Client: The target is Valine--tRNA ligase, or possibly one domain of it: MLQKNYDREIEKKWQKQWADEHIYRFDEKDSVRPIYSIDTPPPFTSGELHMGHVLSYSFIDFAARYKRMRGFNVFYPQGWDSQGFPTEVKVEKKFGRLPPVQFREKCVEWTREFIARMKQQMTEMGFSPDWRYEYITMEPSYHRKVQISLIKMYKEKLVYRAK

The starting minibinder is: GSEYFMSDDEAEIIREIGEFLLEAAEAVEEEDPALAEALTAMGEALIEAAKKKVVDFSVIIYVKYFMRGLEQKKDPVEGARAGLSSAEAALHH

Predicted complex (target, then binder):
């Protein structure tokens, strides 16, 4: 009885998550709907989201949701700024001075943990990015170039619409 | 205090949402006049806030939950009803 009810709640949660993810997806093959591309400054991964992030990112999410309802093919990636200095300050404050290799390993672990926490916070608050295009700036030469090129391509299509 | 000062781009988004609420109000007016009245009031409030480029934090919460509720239904009337219900519930807590 209890096991069966728990299984039903899991099924409902899974079905909702699947439905939400499909609504939020950018359709790379759709050449009919106009594209709306969102360029979001990524938060630093040194800590959790603060109220300033939540407020400003809410307007980005409003734009994404509104444009989807108006029939746009929305590109809404979520990034994380893994710039090292803010994380290094936090890691040194918590763990003290460490040997260089161990220090770098702690910074990587810190970054990964806070990305997971912030992604969970955004999910719980109902933000609607297309998580398939999630990106991290800690390896900026390759990933950043690819993301910038993709964003520029979509901005050119949006500039056509803004006329 | 609890006020958020919007950029030009943020204000434009809020204005567009306000105008969408007015369109939704017209679409449901005959079927549900009370819902149409509520949507009109909110739409006009958002347009005024966009003009001033200032919103209260509670308005941000309201819009957030309204938009999430709206997406749960394919039918525009059902979506508007769900959105308003979700937003009102969020403000009571």
């Amino acid at each position: 009885m209890l096991q069966k009810n728990y299984d039903r709640e899991i099924e409902k949660k899974w079905q909702k998550q699947w439905a939400d993810e499909h609504i939020y997806r950018f359709d790379e093959k759709d050449s009919v709907r106009p594209i709306y591309s969102i360029d979001t400054p990524p938060p630093f991964t040194s800590g959790e989201l603060h109220m300033g992030h939540v407020l400003s990112y809410s307007f980005i999410d409003f734009a994404a949701r509104y444009k989807r309802m108006r029939g746009f093919n929305v590109f809404y990636p979520q990034g994380w700024d893994s710039q090292g200095f803010p994380t290094e300050v936090k890691v040194e404050k918590k763990f003290g001075r460490l040997p260089p290799v161990q220090f770098r390993e702690k910074c990587v672990e810190w970054t990964r943990e806070f990305i997971a926490r912030m992604k969970q916070q955004m999910t719980e608050m109902g933000f609607s990015p297309d998580w398939r295009y999630e990106y991290i700036t800690m390896e900026p030469s390759y990933h950043r170039k690819v993301q910038i090129s993709l964003i520029k391509m979509y901005k050119e299509k949006l500039v056509y619409r803004a006329k | 205090g609890s006020e958020y000062f919007m950029s030009d781009d943020e204000a434009e988004i809020i204005r567009e949402i306000g105008e969408f609420l007015l369109e939704a109000a017209e679409a449901v007016e005959e079927e549900d006049p009370a819902l149409a009245e509520a949507l009109t009031a909110m739409g006009e409030a958002l347009i005024e806030a966009a003009k001033k480029k200032v919103v209260d934090f509670s308005v941000i919460i309201y819009v957030k939950y309204f938009m999430r509720g709206l997406e749960q239904k394919k039918d525009p009337v059902e979506g508007a009803r769900a959105g308003l219900s979700s937003a009102e519930a969020a403000l009571h807590h």

Consultant: All structures and outcomes here come from computed comparisons of interfaces, not from measurement.

Client: What does M to R at position 67 of the binder do?

Consultant: Computed binding goes down sharply. The binder's M67 nestles against the target's R65, Y66 and M69, while the arginine version has no reliable pose. A positive charge probably suits neither this largely nonpolar patch nor the nearby R65.

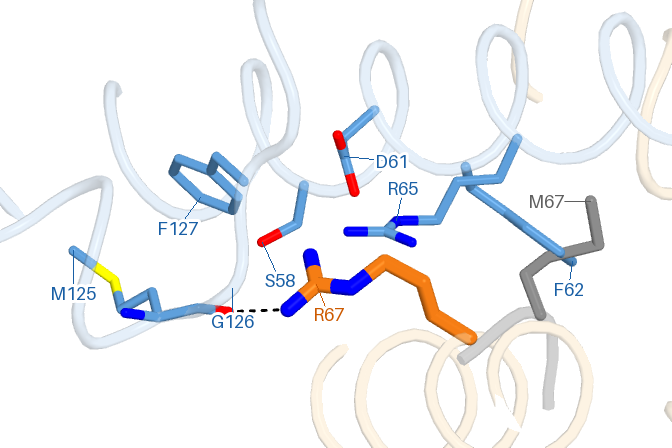
M to R at position 67 near the target's F62, R65 and M125, with the old side chain gray, the new one orange and target residues blue. The close-ups each come from a single predicted structure, whose polar contacts are dashed; the description keeps to bonds found in a majority of the models.

Client: And I to L at position 60?

Consultant: It is a far poorer predicted binder. The binder's I60 rests on the target's L55, F59 and F62, and with leucine the complex cannot be modelled confidently. Both residues are hydrophobic, so the shape of the branching may matter.

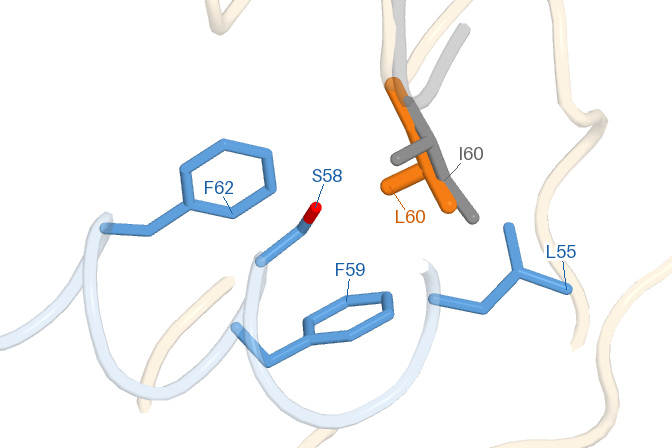
I to L at position 60, laid onto the earlier pose, by the target's L55, F59 and F62.

Client: What about I to L at position 13 with A to K at position 82?

Consultant: The pair is favored by the calculation and becomes the running best. The binder's L13 touches the target's F62 and A63, just as isoleucine does, and position 82 makes no consistent contact either way. The contacts don't explain the gain, and neither replacement can be credited alone.

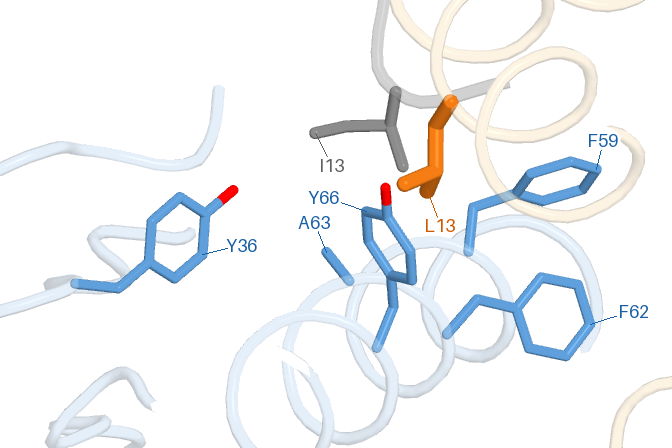
I to L at position 13, near the target's F62 and A63.

Client: Building on that, E to R at position 16 and F to R at position 20?

Consultant: This candidate is predicted to bind much more weakly. The binder's E16 leans on the target's Y66, and its F20 covers Y66, M69 and R70. With the arginines, no dependable pose emerges. Repulsion from R70 and the missing ring are both plausible causes.

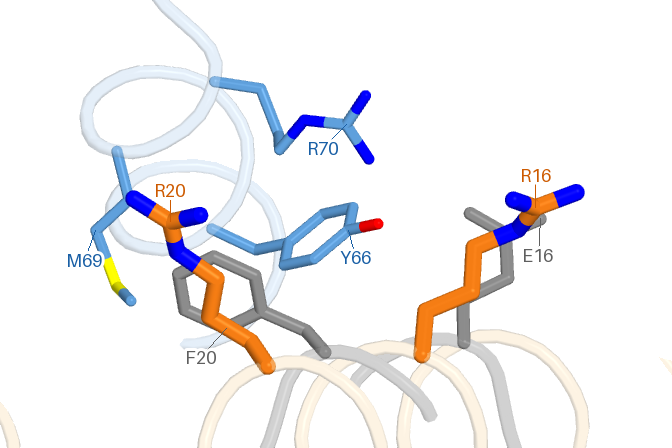
E to R at position 16 and F to R at position 20, by the target's Y66, M69 and R70.

Client: How does F to E at position 20 fare?

Consultant: It is a poorer predicted binder. Glutamate hydrogen-bonds to the target's Y66 and forms a salt bridge with R70, but gives up M69. The pose shifts, bringing some new contacts while the binder's E23 loses the target's R70 and its I60 loses the target's F59. Polar bonds apparently cannot replace the ring's broad surface.

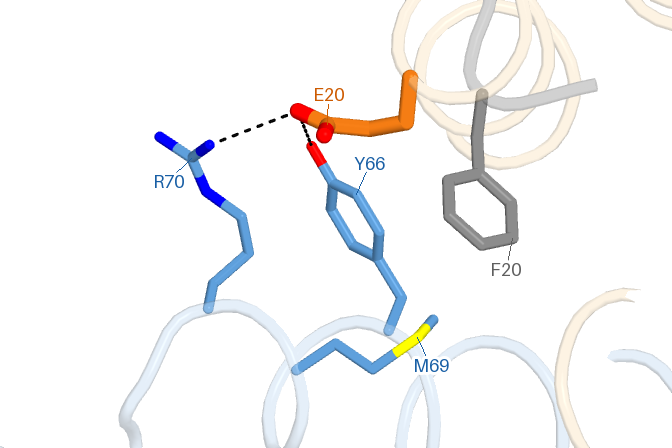
F to E at position 20, by the target's Y66, M69 and R70.

Client: E to A at position 71?

Consultant: That is strongly disfavored by the calculation. The binder's E71 lies against the target's I23 and M69 and forms salt bridges with its R65 and R68. Alanine has neither the reach nor the charge, which may be why its pose is uncertain.

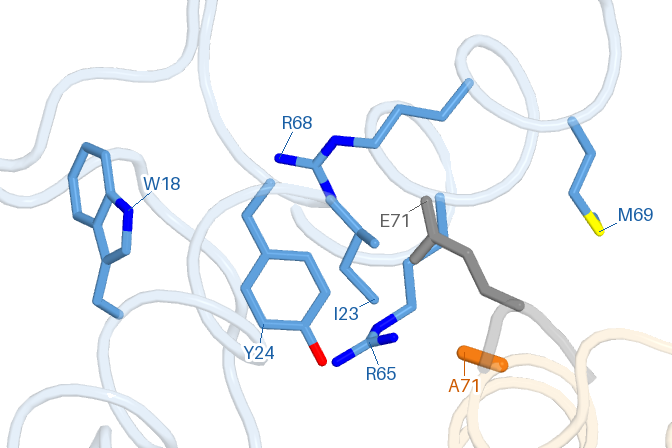
E to A at position 71, near the target's I23, R65 and R68.

Client: Suppose we combine E to K at position 16 with I to E at position 60.

Consultant: Computed binding drops steeply. The binder's E16 and I60 normally contact the target's Y66 and its L55, F59 and F62 patch, respectively, but this candidate has no trustworthy placement. Burying a charge in that oily patch is probably costly, though the lysine may contribute too.

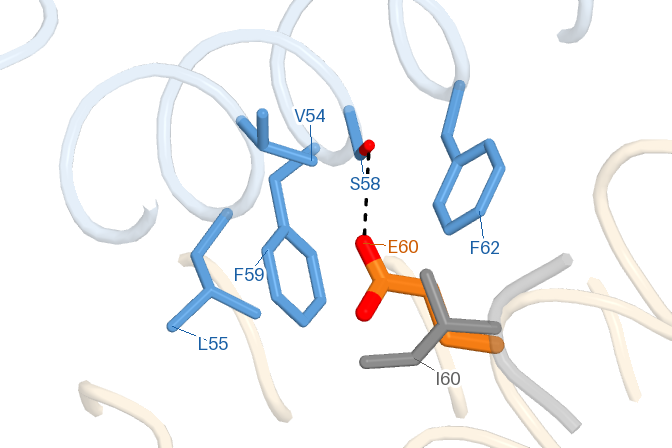
I to E at position 60, among the target's L55, F59 and F62.

Client: What happens with E to Y at position 71?

Consultant: It is predicted to destabilize the complex greatly. Tyrosine hydrogen-bonds to the backbone of the target's I23 and Y24 and still touches R65 and R68, but the salt bridges vanish. The binder's I17 also leaves the target's F62. Filling this site seems a poor substitute for matching its charge.

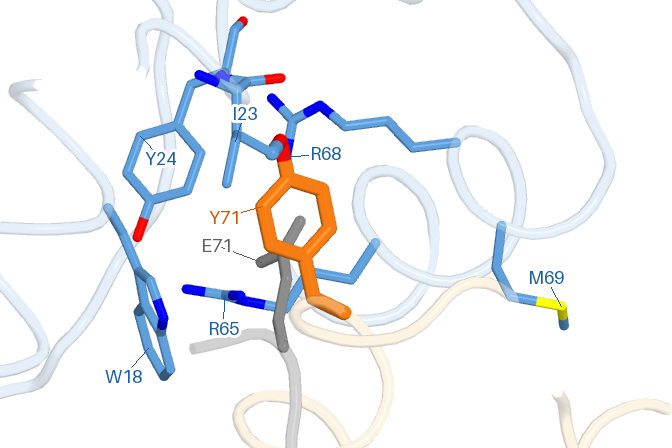
E to Y at position 71, near the target's I23, Y24, R65 and R68.

Client: And K to G at position 64?

Consultant: Computed binding goes up, making this the running best. The binder's K64 contacts the target's F62, M125 and F127 and hydrogen-bonds to the M125 backbone. Glycine only grazes F62, and the binder's I17 loses that ring. These losses don't explain the gain; perhaps the long, charged lysine is costly to accommodate.

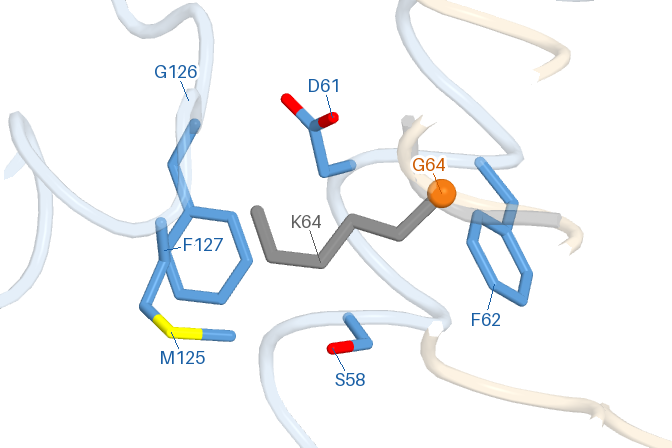
K to G at position 64, near the target's F62, M125 and F127.

Client: L to F at position 70?

Consultant: Predicted binding is about the same, so L70 stays. Either side chain rests on the target's M69. The binder's M67 picks up the target's F62 while its E71 loses M69, and the larger ring seems to add little overall.

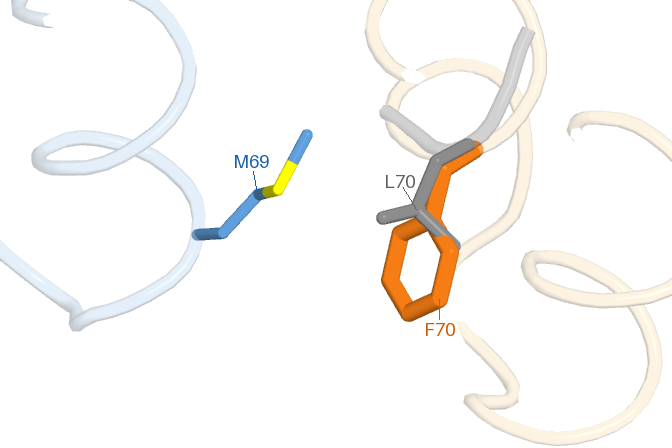
L to F at position 70, beside the target's M69.

Client: How about I to M at position 17 with F to I at position 20?

Consultant: Together they give a much poorer predicted binder. Methionine keeps the target's Y66 and adds F62, but isoleucine at position 20 retains only Y66, dropping M69 and R70. The binder's L13 loses the target's F62, and polar bonds appear elsewhere. Removing the ring may be the problem, though the replacements aren't separated.

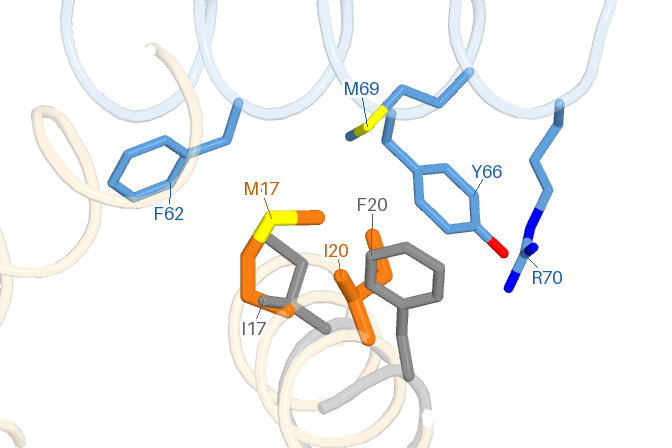
I to M at position 17 and F to I at position 20, with the old binder laid onto the new pose, by the target's F62, Y66, M69 and R70.

Client: What of F to N at position 20?

Consultant: It is predicted to bind more weakly. Asparagine trades the ring's packing on the target's Y66, M69 and R70 for a hydrogen bond to Y66. The binder's L13 and E16 gain interactions with Y66, while its E23 loses the salt bridge to R70. Again, the site seems to prefer a broad aromatic face.

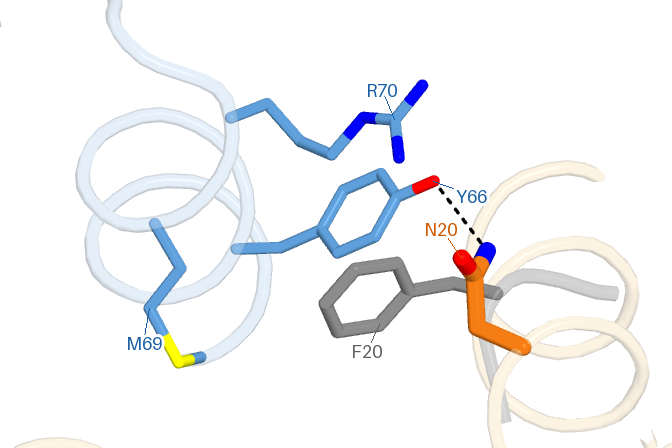
F to N at position 20, by the target's Y66, M69 and R70.

Client: E to Q at position 10, plus F to V at position 57?

Consultant: Computed binding hardly moves, and neither is kept. Glutamine touches the target's F59 as glutamate does, while valine keeps the target's L55 but loses M51. The binder's R68 also no longer sits close to the like charge of the target's R65. Small effects could be cancelling.

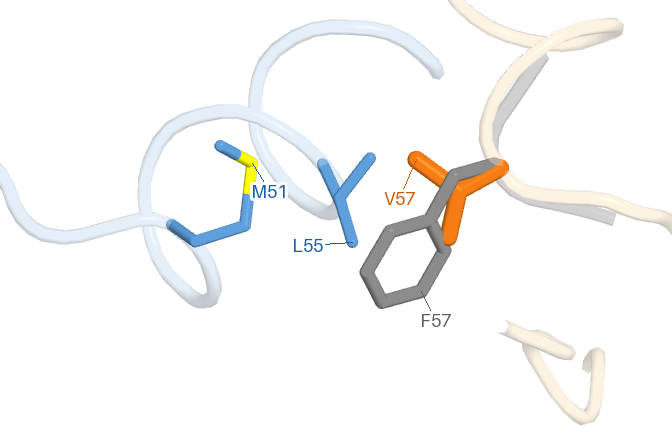
F to V at position 57, near the target's M51 and L55.

Client: V to S at position 54?

Consultant: The calculation is indifferent, so V54 remains. Neither residue makes lasting contact with the target. The salt bridge between the binder's E23 and the target's R70 disappears, suggesting it is dispensable.

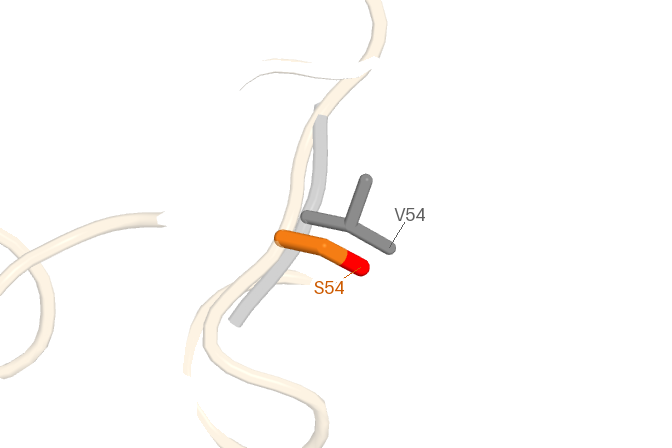
V to S at position 54, with no target residue close enough to draw.

Client: And E to R at position 71?

Consultant: It is heavily disfavored by the calculation. Glutamate pairs with the target's R65 and R68, whereas arginine yields no convincing pose and would presumably repel both. Like alanine and tyrosine, it lacks the negative charge this site appears to need.

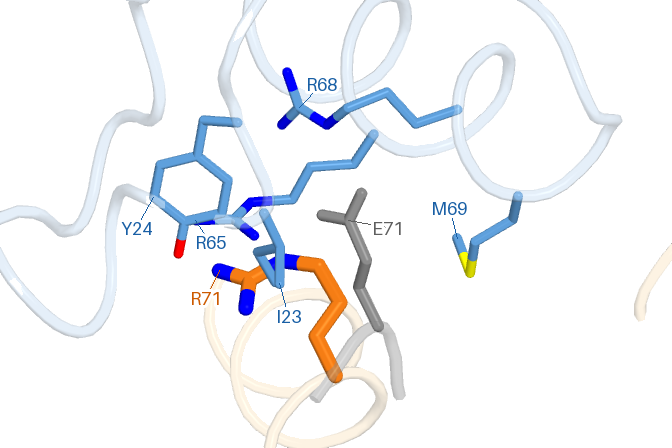
E to R at position 71, laid onto the earlier pose, near the target's R65 and R68.

Client: What does V to L at position 63 do?

Consultant: It is predicted to stabilize the complex and becomes the running best. Both residues contact the target's F62, so no new partner explains the gain. The longer leucine may fit more snugly against the ring.

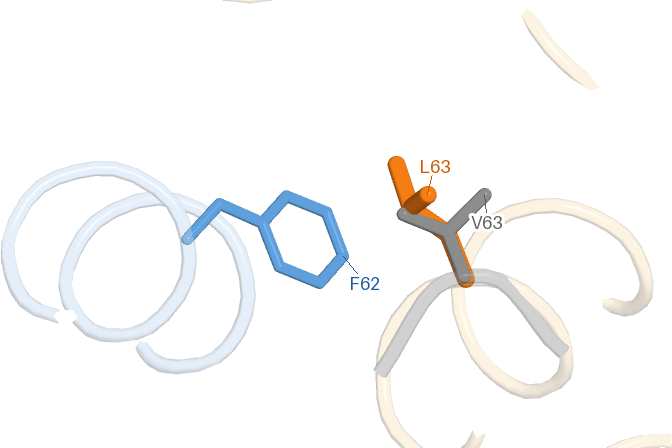
V to L at position 63, beside the target's F62.

Client: V to P at position 55?

Consultant: Computed binding falls a long way. The binder's V55 only brushes the target's F59, proline has no stable contact, and the binder's Y65 gains a hydrogen bond to the backbone of the target's E124. Such small changes hardly explain the drop. Proline, lacking a backbone NH, may disrupt the binder strand it occupies.

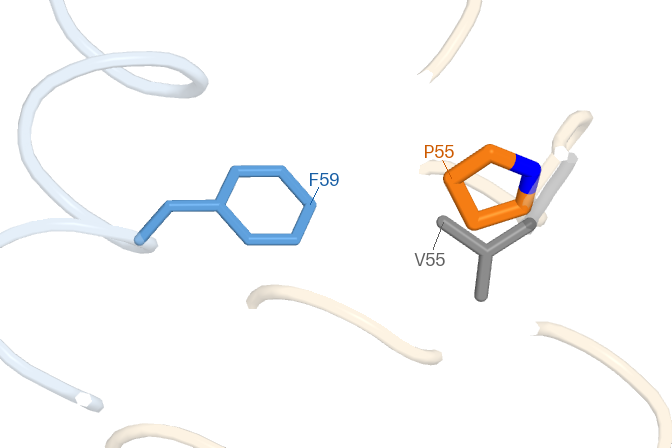
V to P at position 55, near the target's F59.

Client: Which design is best overall?

Consultant: The one carrying I to L at position 13, V to L at position 63, K to G at position 64 and A to K at position 82. It is a far better predicted binder than the start, with a confidently modelled interface.

Its sequence is: GSEYFMSDDEAELIREIGEFLLEAAEAVEEEDPALAEALTAMGEALIEAAKKKVVDFSVIIYLGYFMRGLEQKKDPVEGARKGLSSAEAALHH

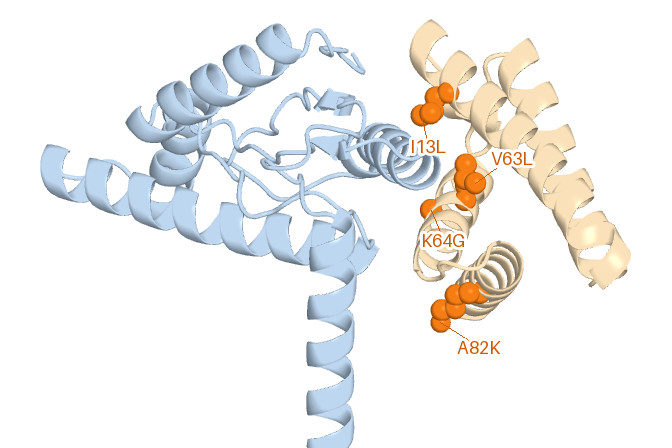
The final complex, with the target pale blue, the binder pale orange and side chains that differ from the start as orange spheres.

Client: So what does this target want from a binder?

Consultant: The predictions favor hydrophobic cover over the target's L55, F59 and F62, supplied by the binder's Y4, M6, L13, I14, I60 and L63. Shape counts, with isoleucine preferred to leucine at position 60, and leucine to valine at 63. Around the target's Y66 and M69, they favor the binder's aromatic F20 and uncharged M67. The target's R65 and R68 call for glutamate at binder position 71, and glycine is preferred to lysine at 64.

Binder positions 54 and 70 tolerate the replacements tried, as do 10 and 57 together. The predictions argue against removing the negative charge at 71, giving up the ring at 20, putting a charge at 60 or 67, and placing proline at 55.